The target was an ester cyclase from a Chloroflexota bacterium, possibly a single domain of it: MSPSPEFSRTSVEIASAYVAGISASDAGALRALRSDDFVLEFVHGDAFEDPPRSAREAELFWPRWFVAFPEMDLEVIRTIAADEVVVTQWIFTGTNSGPLESMFGVKRIEPTGNTVRLRGVTFLDIREGRIIKETTYFDVATLLIELGVRL

The starting design was a 78-residue minibinder: MYSSEEIEELIRDLKRLLPRLPDKIIRQIVYYVVYGAEGKSVEEIVRDTVEFLRRLQPDITEEEIRQAIEIVRRFLRR

Structure prediction before any mutation:
Amino acid sequence: MSPSPEFSRTSVEIASAYVAGISASDAGALRALRSDDFVLEFVHGDAFEDPPRSAREAELFWPRWFVAFPEMDLEVIRTIAADEVVVTQWIFTGTNSGPLESMFGVKRIEPTGNTVRLRGVTFLDIREGRIIKETTYFDVATLLIELGVRL
Amino acid sequence: MYSSEEIEELIRDLKRLLPRLPDKIIRQIVYYVVYGAEGKSVEEIVRDTVEFLRRLQPDITEEEIRQAIEIVRRFLRR
Repeated sequence: MSPSPEFSRTSVEIASAYVAGISASDAGALRALRSDDFVLEFVHGDAFEDPPRSAREAELFWPRWFVAFPEMDLEVIRTIAADEVVVTQWIFTGTNSGPLESMFGVKRIEPTGNTVRLRGVTFLDIREGRIIKETTYFDVATLLIELGVRL
Repeated sequence: MYSSEEIEELIRDLKRLLPRLPDKIIRQIVYYVVYGAEGKSVEEIVRDTVEFLRRLQPDITEEEIRQAIEIVRRFLRR
């Protein structure tokens, strides 16, 4: 009897729900899918320190992102699943019509009206039906340049 | 300091008042009030909320603005 693909599909379903929550700007939906000991990490080069965020700090990240980009699209290019890890390759497009709180080495940015288009890859580590770690590799330089930040 | 239930209640209250605004926009306003207005006074938050509402729903009435302000002020007093 072949191993059941249900293990990978269950992880893919959780990851898909997380992407859908981001696409809906629904911070509550995201929280419901994460474990209590969840970690959020962004990897964008080592030009400055950006340590992993605890679950409590992660509760601030997504709603502040949604404030900055209320109109956005998250296009999934490819999803790869291996046991309890799901990797999503994506394109984010968003219009900066709200303030962006301090993050990624820069201070709060007032709304620019600019549209940003970012490519990235997100690793979701999933244990017992919950996301325990989100690691995103993305082009922070493009984000900052398109928001008018001088590097 | 607000619970998930309190935040969802604020979302529901504003949706009932402003049903023409998309859900994402209601969430933008709520998430600003809850997470994005750190260090701002209640009056500053109210001013910013009015600015968001007028921009996001240009035909919004003064009564709708007054009621939205009341909802936000009540939430912030918690």

The binder's second helix lay across a largely nonpolar patch formed by target Ala27, Leu60, Pro63, Phe66, Val67, Pro70 and Pro99, with target Asp26 and Arg108 at the edges. All structures and binding outcomes here were computed, and none was measured.

## Mutant 1

Arginine 27, in helix 2, was changed to glutamate. It had formed a salt bridge with target Asp26 and hydrogen-bonded to the backbone of target Ala24. The mutation was predicted to diminish binding sharply. No reliable complex emerged, probably because an attractive charge pair had become repulsive.

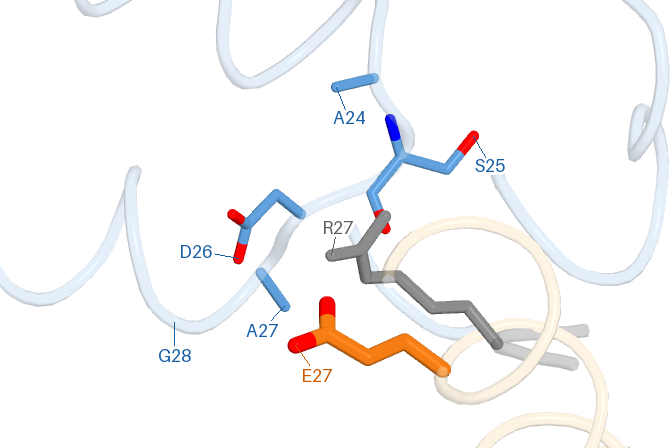
Arginine 27 to glutamate near target Ala24 and Asp26, with the old side chain gray, the new one orange and target residues blue. In every panel, a dashed line is a polar contact in that particular model; the description keeps to bonds found in a majority of the models.

## Mutant 2

Tyrosine 32, which lay against target Val67 and Pro99 from helix 2, became tryptophan. Expected affinity hardly changed, and tyrosine stayed. Tryptophan covered the same residues, suggesting that either ring suited this nonpolar surface.

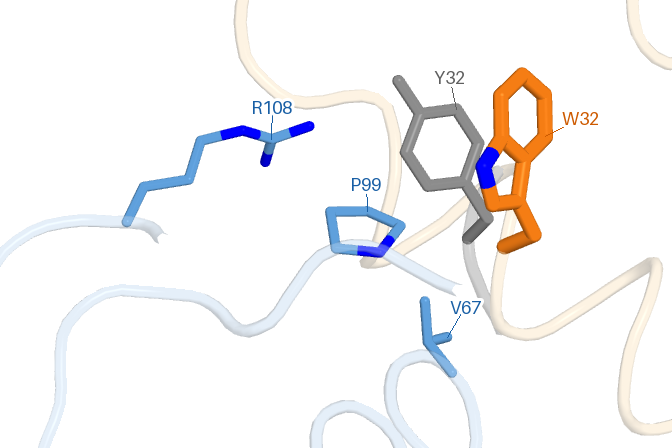
Tyrosine 32 to tryptophan, with target Val67 and Pro99.

## Mutant 3

Tyrosine 31, in helix 2, became proline. It had rested on target Ala27, Pro63 and Phe66 and hydrogen-bonded to the Ala27 backbone. This was expected to reduce affinity greatly. The binder shifted, losing that bond and the Phe66 contact. Proline offered less surface and may also have strained the helix.

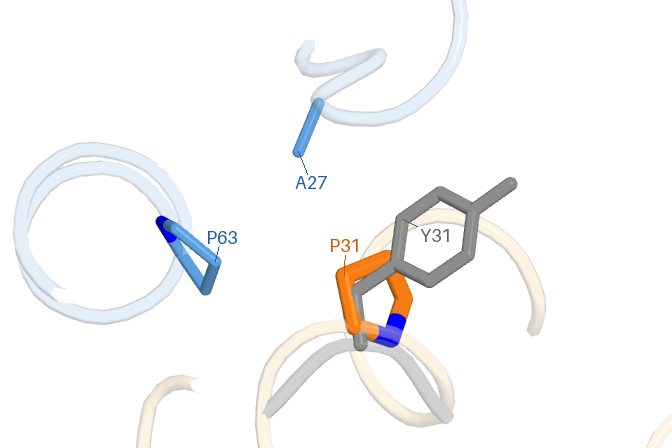
Tyrosine 31 to proline, overlaid near target Ala27 and Pro63.

## Mutant 4

Lysine 24 went to serine, arginine 27 to glutamine and arginine 55 to methionine. Lys24, in helix 2, had contacted target Ser23 through Ser25, Arg27 had paired with target Asp26, and Arg55, in helix 3, had bonded to the backbone of target Ser97. Predicted binding fell steeply, with no dependable docking arrangement. Losing the salt bridge plausibly contributed, but no mutation was isolated.

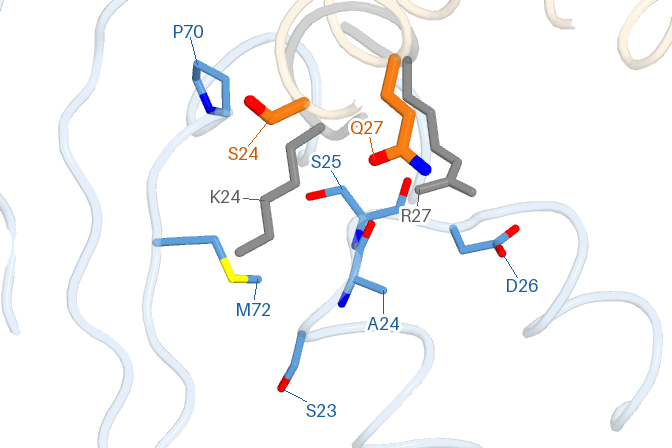
Lysine 24 to serine and arginine 27 to glutamine, overlaid near target Ser23 through Asp26.

## Mutant 5

Tyrosine 31 became alanine, removing the ring that met target Ala27, Pro63 and Phe66. The mutant was predicted to diminish binding greatly. Alanine reached only Pro63, the binder moved, and Arg27 lost its salt bridge. Since alanine suits helices, the missing side chain was the likely cause.

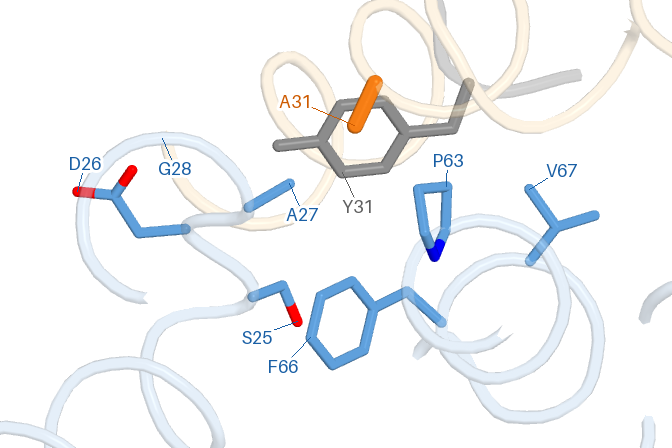
Tyrosine 31 to alanine, with target Ala27, Pro63 and Phe66.

## Mutant 6

Leucine 56, a helix 3 residue without steady target contact, became phenylalanine. This was expected to enhance affinity, and the mutant became the running best. The ring only grazed target Glu71 and Ser97, while Arg27 lost its bond to target Ala24, so the contacts did little to explain the gain.

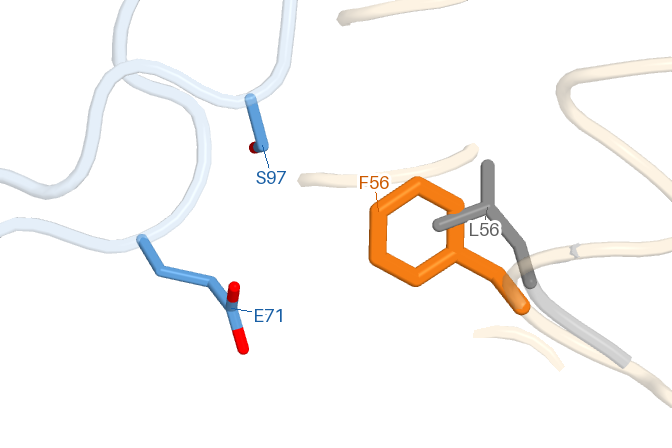
Leucine 56 to phenylalanine, with target Glu71 and Ser97.

## Mutant 7

Glutamine 67, in helix 4 and clear of the target, became arginine. Predicted binding was essentially unchanged, and the mutation was set aside. Arginine likewise found no lasting partner.

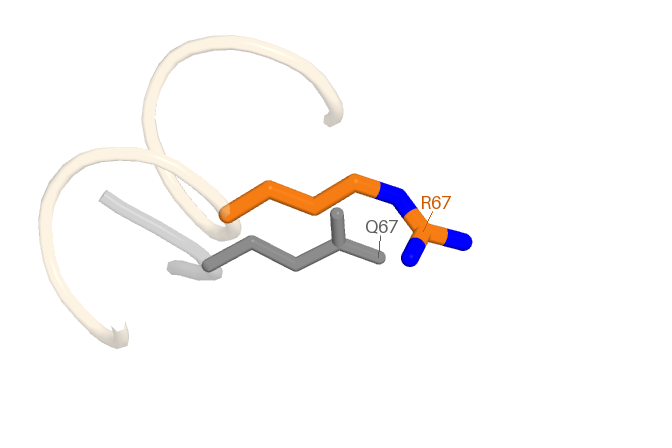
Glutamine 67 to arginine, with no target residue near enough to draw.

## Mutant 8

Glutamine 28 went to tyrosine, phenylalanine 52 to leucine and glutamine 67 to arginine. Gln28, in helix 2, had touched target Val67 and Pro70 and bonded to the Val67 backbone. Phe52, in helix 3, had brushed target Pro99, and binder Gln67 had no steady contact. Together the mutations were predicted to boost binding, and all entered the running best.

Tyr28 kept the glutamine's contacts, Leu52 settled against target Pro70 and Glu71, and Arg55 gained a salt bridge to Glu71. Binder Arg67 remained clear, and Lys24 lost its hold on target Ser23 and Ala24. Fuller coverage around target Pro70 may have helped, though this mutant could not apportion credit.

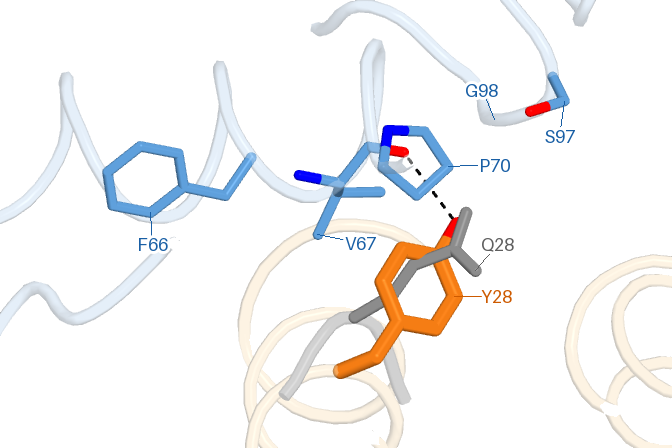
Glutamine 28 to tyrosine, with target Val67 and Pro70.

## Mutant 9

Tyrosine 28 went to glycine, tyrosine 31 to phenylalanine and valine 42 to aspartate. Both tyrosines had lain on the central patch and bonded to target backbone, while Val42, in helix 3, had no steady contact. A large reduction in affinity was expected. The binder shifted and both bonds vanished. Gly28 scarcely reached the target, and Phe31 met target Asp26 through Gly28 and Pro63. Lost packing and hydroxyl groups were plausible, inseparable causes.

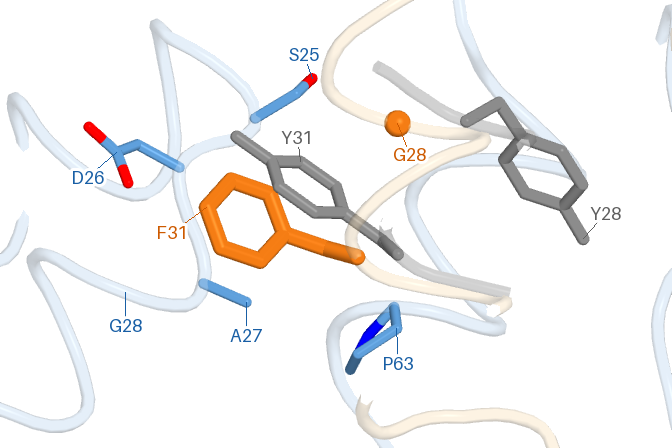
Tyrosine 28 to glycine and tyrosine 31 to phenylalanine, overlaid near target Ala27 and Pro63.

## Mutant 10

Tyrosine 31 went to lysine, glycine 36 to leucine and phenylalanine 56 to glutamine. Tyr31 had occupied the central patch, the Gly36 backbone in helix 2 had bonded to target Arg108, and Phe56 had by now settled on target Pro70 and Glu71. The set was predicted to diminish binding severely. No convincing complex formed, consistent with the earlier losses at position 31, though any of the mutations could have contributed.

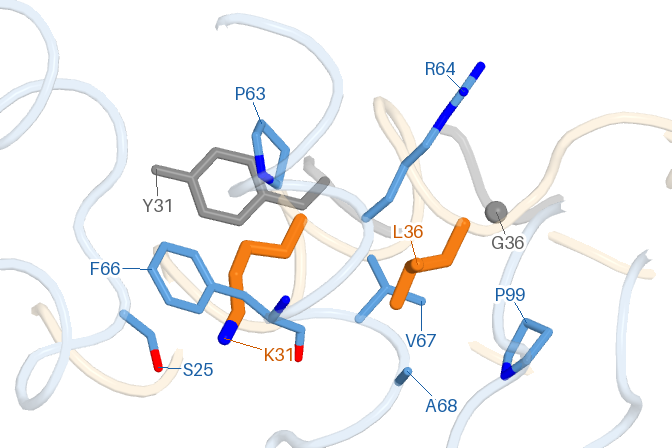
Tyrosine 31 to lysine and glycine 36 to leucine, overlaid near target Pro63, Phe66 and Val67.

## Mutant 11

Tyrosine 28, on target Val67 and Pro70, was returned to glutamine. This reversal alone was expected to reduce affinity substantially. Glutamine kept the same partners and backbone bond, but Leu52 left target Pro70, and helix 1 lost packing against target Gly28 and Arg31. The broader ring apparently helped seat the whole binder.

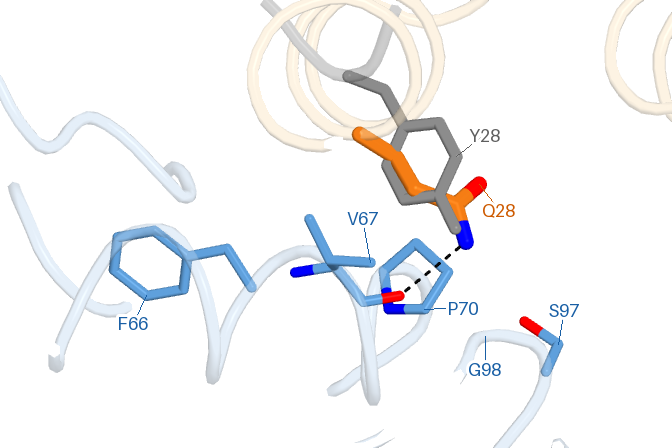
Tyrosine 28 to glutamine, with target Val67 and Pro70.

## Mutant 12

Leucine 52, against target Pro70 and Glu71, became valine. The prediction showed little change in binding, so leucine remained. Valine touched target Pro70 and Ser97, suggesting that a smaller aliphatic group sufficed.

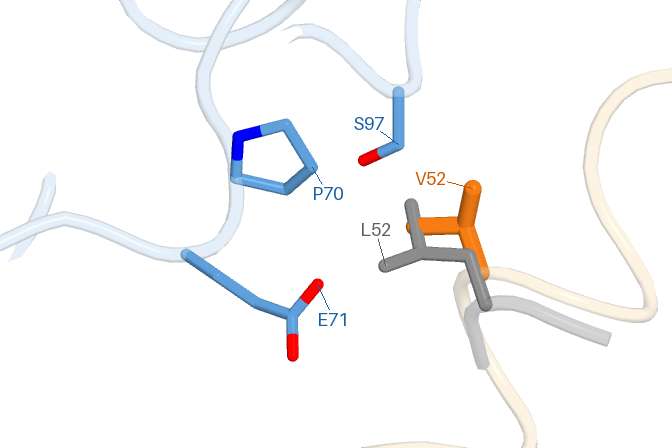
Leucine 52 to valine, with target Pro70, Glu71 and Ser97.

## Mutant 13

Tyrosine 2 went to serine, glutamate 8 to asparagine and tyrosine 32 to lysine. Tyr2, in the opening loop, had skimmed target Glu59. Glu8, in helix 1, had bonded to the backbone of target Gly28, and Tyr32 had covered target Val67 and Pro99. Expected affinity dropped sharply, and no reliable placement was found. Lysine on that nonpolar surface was one possible cause.

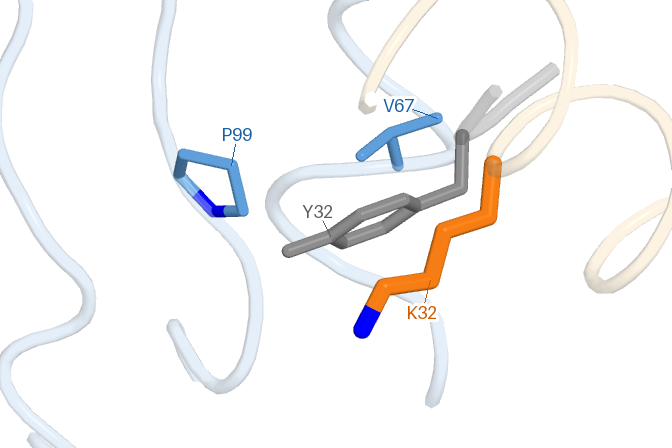
Tyrosine 32 to lysine, with target Val67 and Pro99.

## Mutant 14

Tyrosine 32, the cover for target Val67 and Pro99, became alanine. This was predicted to diminish binding markedly. Alanine only grazed Val67, and the hydrogen bonds from Tyr28 and Gly36 disappeared. Given the tolerance for tryptophan, this position seemed to need a large nonpolar face.

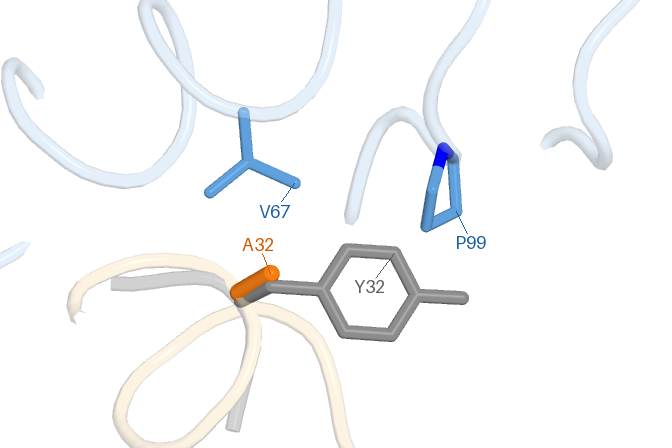
Tyrosine 32 to alanine, with target Val67 and Pro99.

## Mutant 15

Serine 4 went to threonine, glutamate 8 to arginine and leucine 52 to tryptophan. From helix 1, Ser4 had touched target Arg31, and Glu8 had met target Gly28 near the like-charged Asp26. Leu52 had contacted target Pro70 and Glu71. The combination was expected to reduce affinity greatly.

Thr4 gained a bond to target Glu59 and the charge conflict disappeared, but positions 8 and 28 lost their bonds to target backbone. Trp52 kept leucine's partners while Phe56 left target Pro70, so crowding may have contributed.

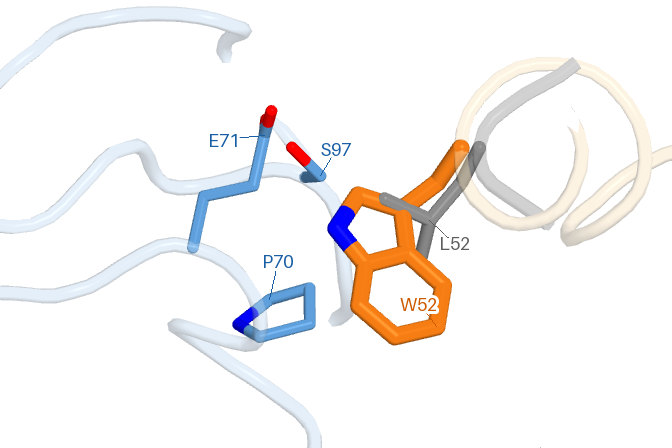
Leucine 52 to tryptophan, with target Pro70, Glu71 and Ser97.

## Mutant 16

Serine 4, leucine 52 and phenylalanine 56 each became arginine. The first had touched target Arg31, the others target Pro70 and Glu71. Binding was predicted to diminish steeply. The binder shifted, and none of the arginines held a steady contact. Clustered positive charges probably replaced nonpolar packing poorly, despite the acidic Glu71.

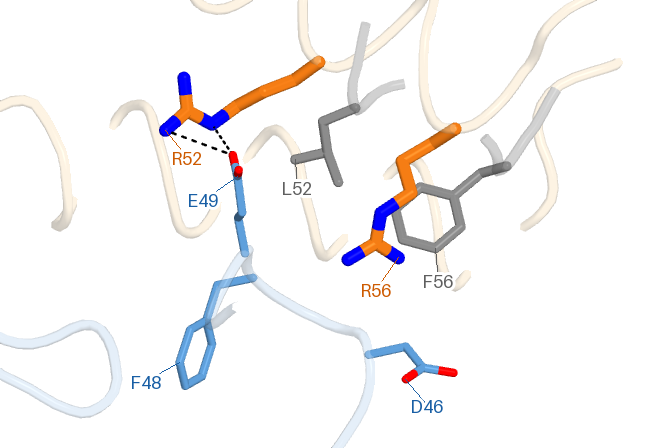
Leucine 52 and phenylalanine 56 to arginine, overlaid near target Asp46, Phe48 and Glu49.

## Mutant 17

Arginine 27 went to leucine, tyrosine 32 to methionine and leucine 52 to asparagine. Their respective target partners had been Asp26, Val67 with Pro99, and Pro70 with Glu71. A large loss of affinity was expected, and the model found no credible complex. Removing a salt bridge, a ring and an aliphatic contact together left the cause unresolved.

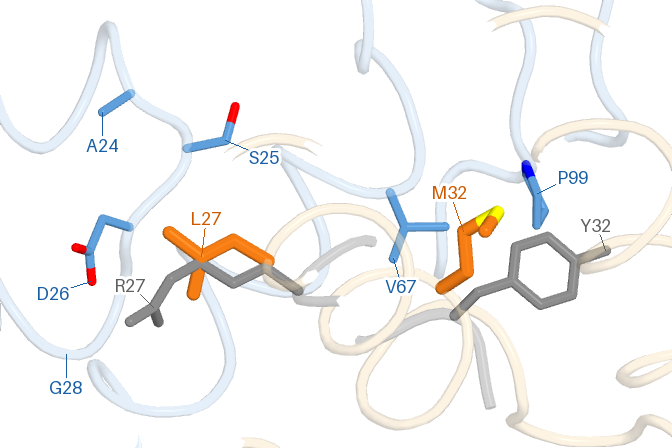
Arginine 27 to leucine and tyrosine 32 to methionine, overlaid near target Asp26, Val67 and Pro99.

## Mutant 18

Lysine 24 went to asparagine, tyrosine 28 to glycine and glycine 36 to leucine. Lys24 had brushed target Ser25 and Pro70, Tyr28 had covered target Val67 and Pro70, and Gly36 had bonded to target Arg108. These were predicted to diminish binding greatly. The binder moved, Asn24 and Gly28 made only glancing contacts, and Leu36 met target Glu101. Losing Tyr28 probably contributed, as in mutant 11.

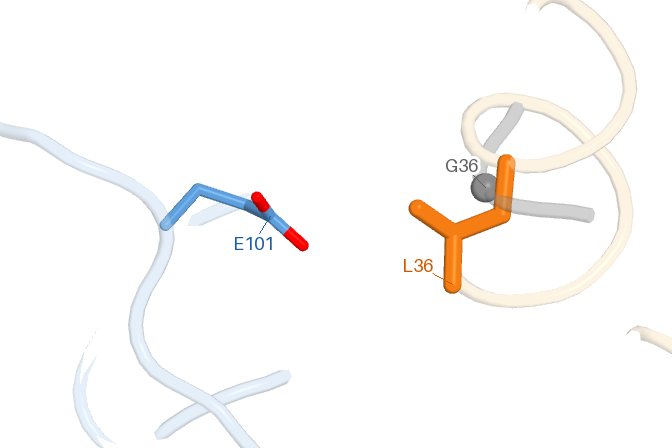
Glycine 36 to leucine, overlaid near target Glu101.

## Mutant 19

Glutamate 8 went to phenylalanine, tyrosine 35 to phenylalanine and arginine 55 to alanine. Glu8 had bonded to target Gly28, Tyr35 in helix 2 had lain on target Leu60 and Pro63, and Arg55 had paired with target Glu71. The mutant was expected to reduce affinity considerably. Phe35 kept its packing, whereas Phe8 and Ala55 lost steady contact, making the missing polar interactions the likelier cause.

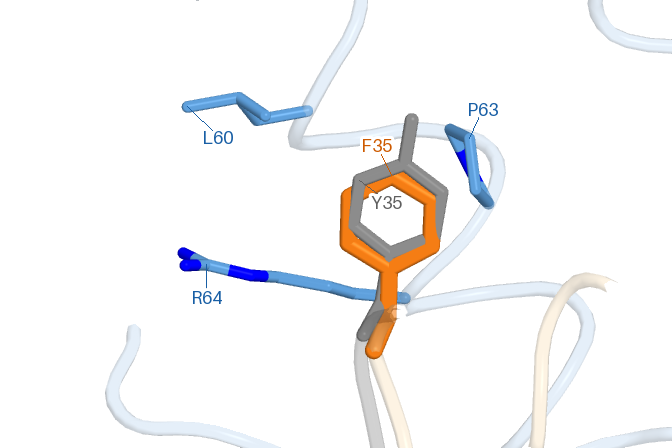
Tyrosine 35 to phenylalanine, with target Leu60, Pro63 and Arg64.

## What the predictions favored

Mutant 8 was the overall best, carrying Tyr28, Leu52, Phe56 and Arg67. Its interface was modelled confidently, and it was predicted to bind far better than the start.

Its sequence was: MYSSEEIEELIRDLKRLLPRLPDKIIRYIVYYVVYGAEGKSVEEIVRDTVELLRRFQPDITEEEIRRAIEIVRRFLRR

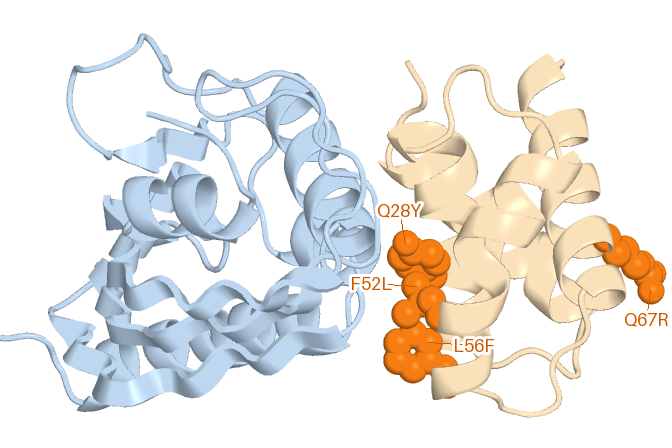
The final complex, with the target pale blue, the binder pale orange and changed side chains as orange spheres.

The predictions favored an aromatic face on helix 2. Binder Tyr28 covered target Val67 and Pro70, and Tyr31 covered target Ala27, Pro63 and Phe66, each also bonding to target backbone. Position 32 took tyrosine or tryptophan over target Val67 and Pro99. Tyr35 lay on target Leu60 and Pro63 but was never changed alone. Beside target Pro70, helix 3 did best with leucine or valine at 52 and phenylalanine at 56.

At the rim, the predictions favored Arg27 opposite target Asp26. The bonds from Arg55 to target Glu71, Glu8 to target Gly28 and Gly36 to target Arg108 appeared worth keeping, though these positions were only changed in combinations. The changes to avoid were shrinking the rings at 28, 31 or 32, placing an acid opposite target Asp26 at position 27 and, less certainly, putting charged side chains on the nonpolar patch.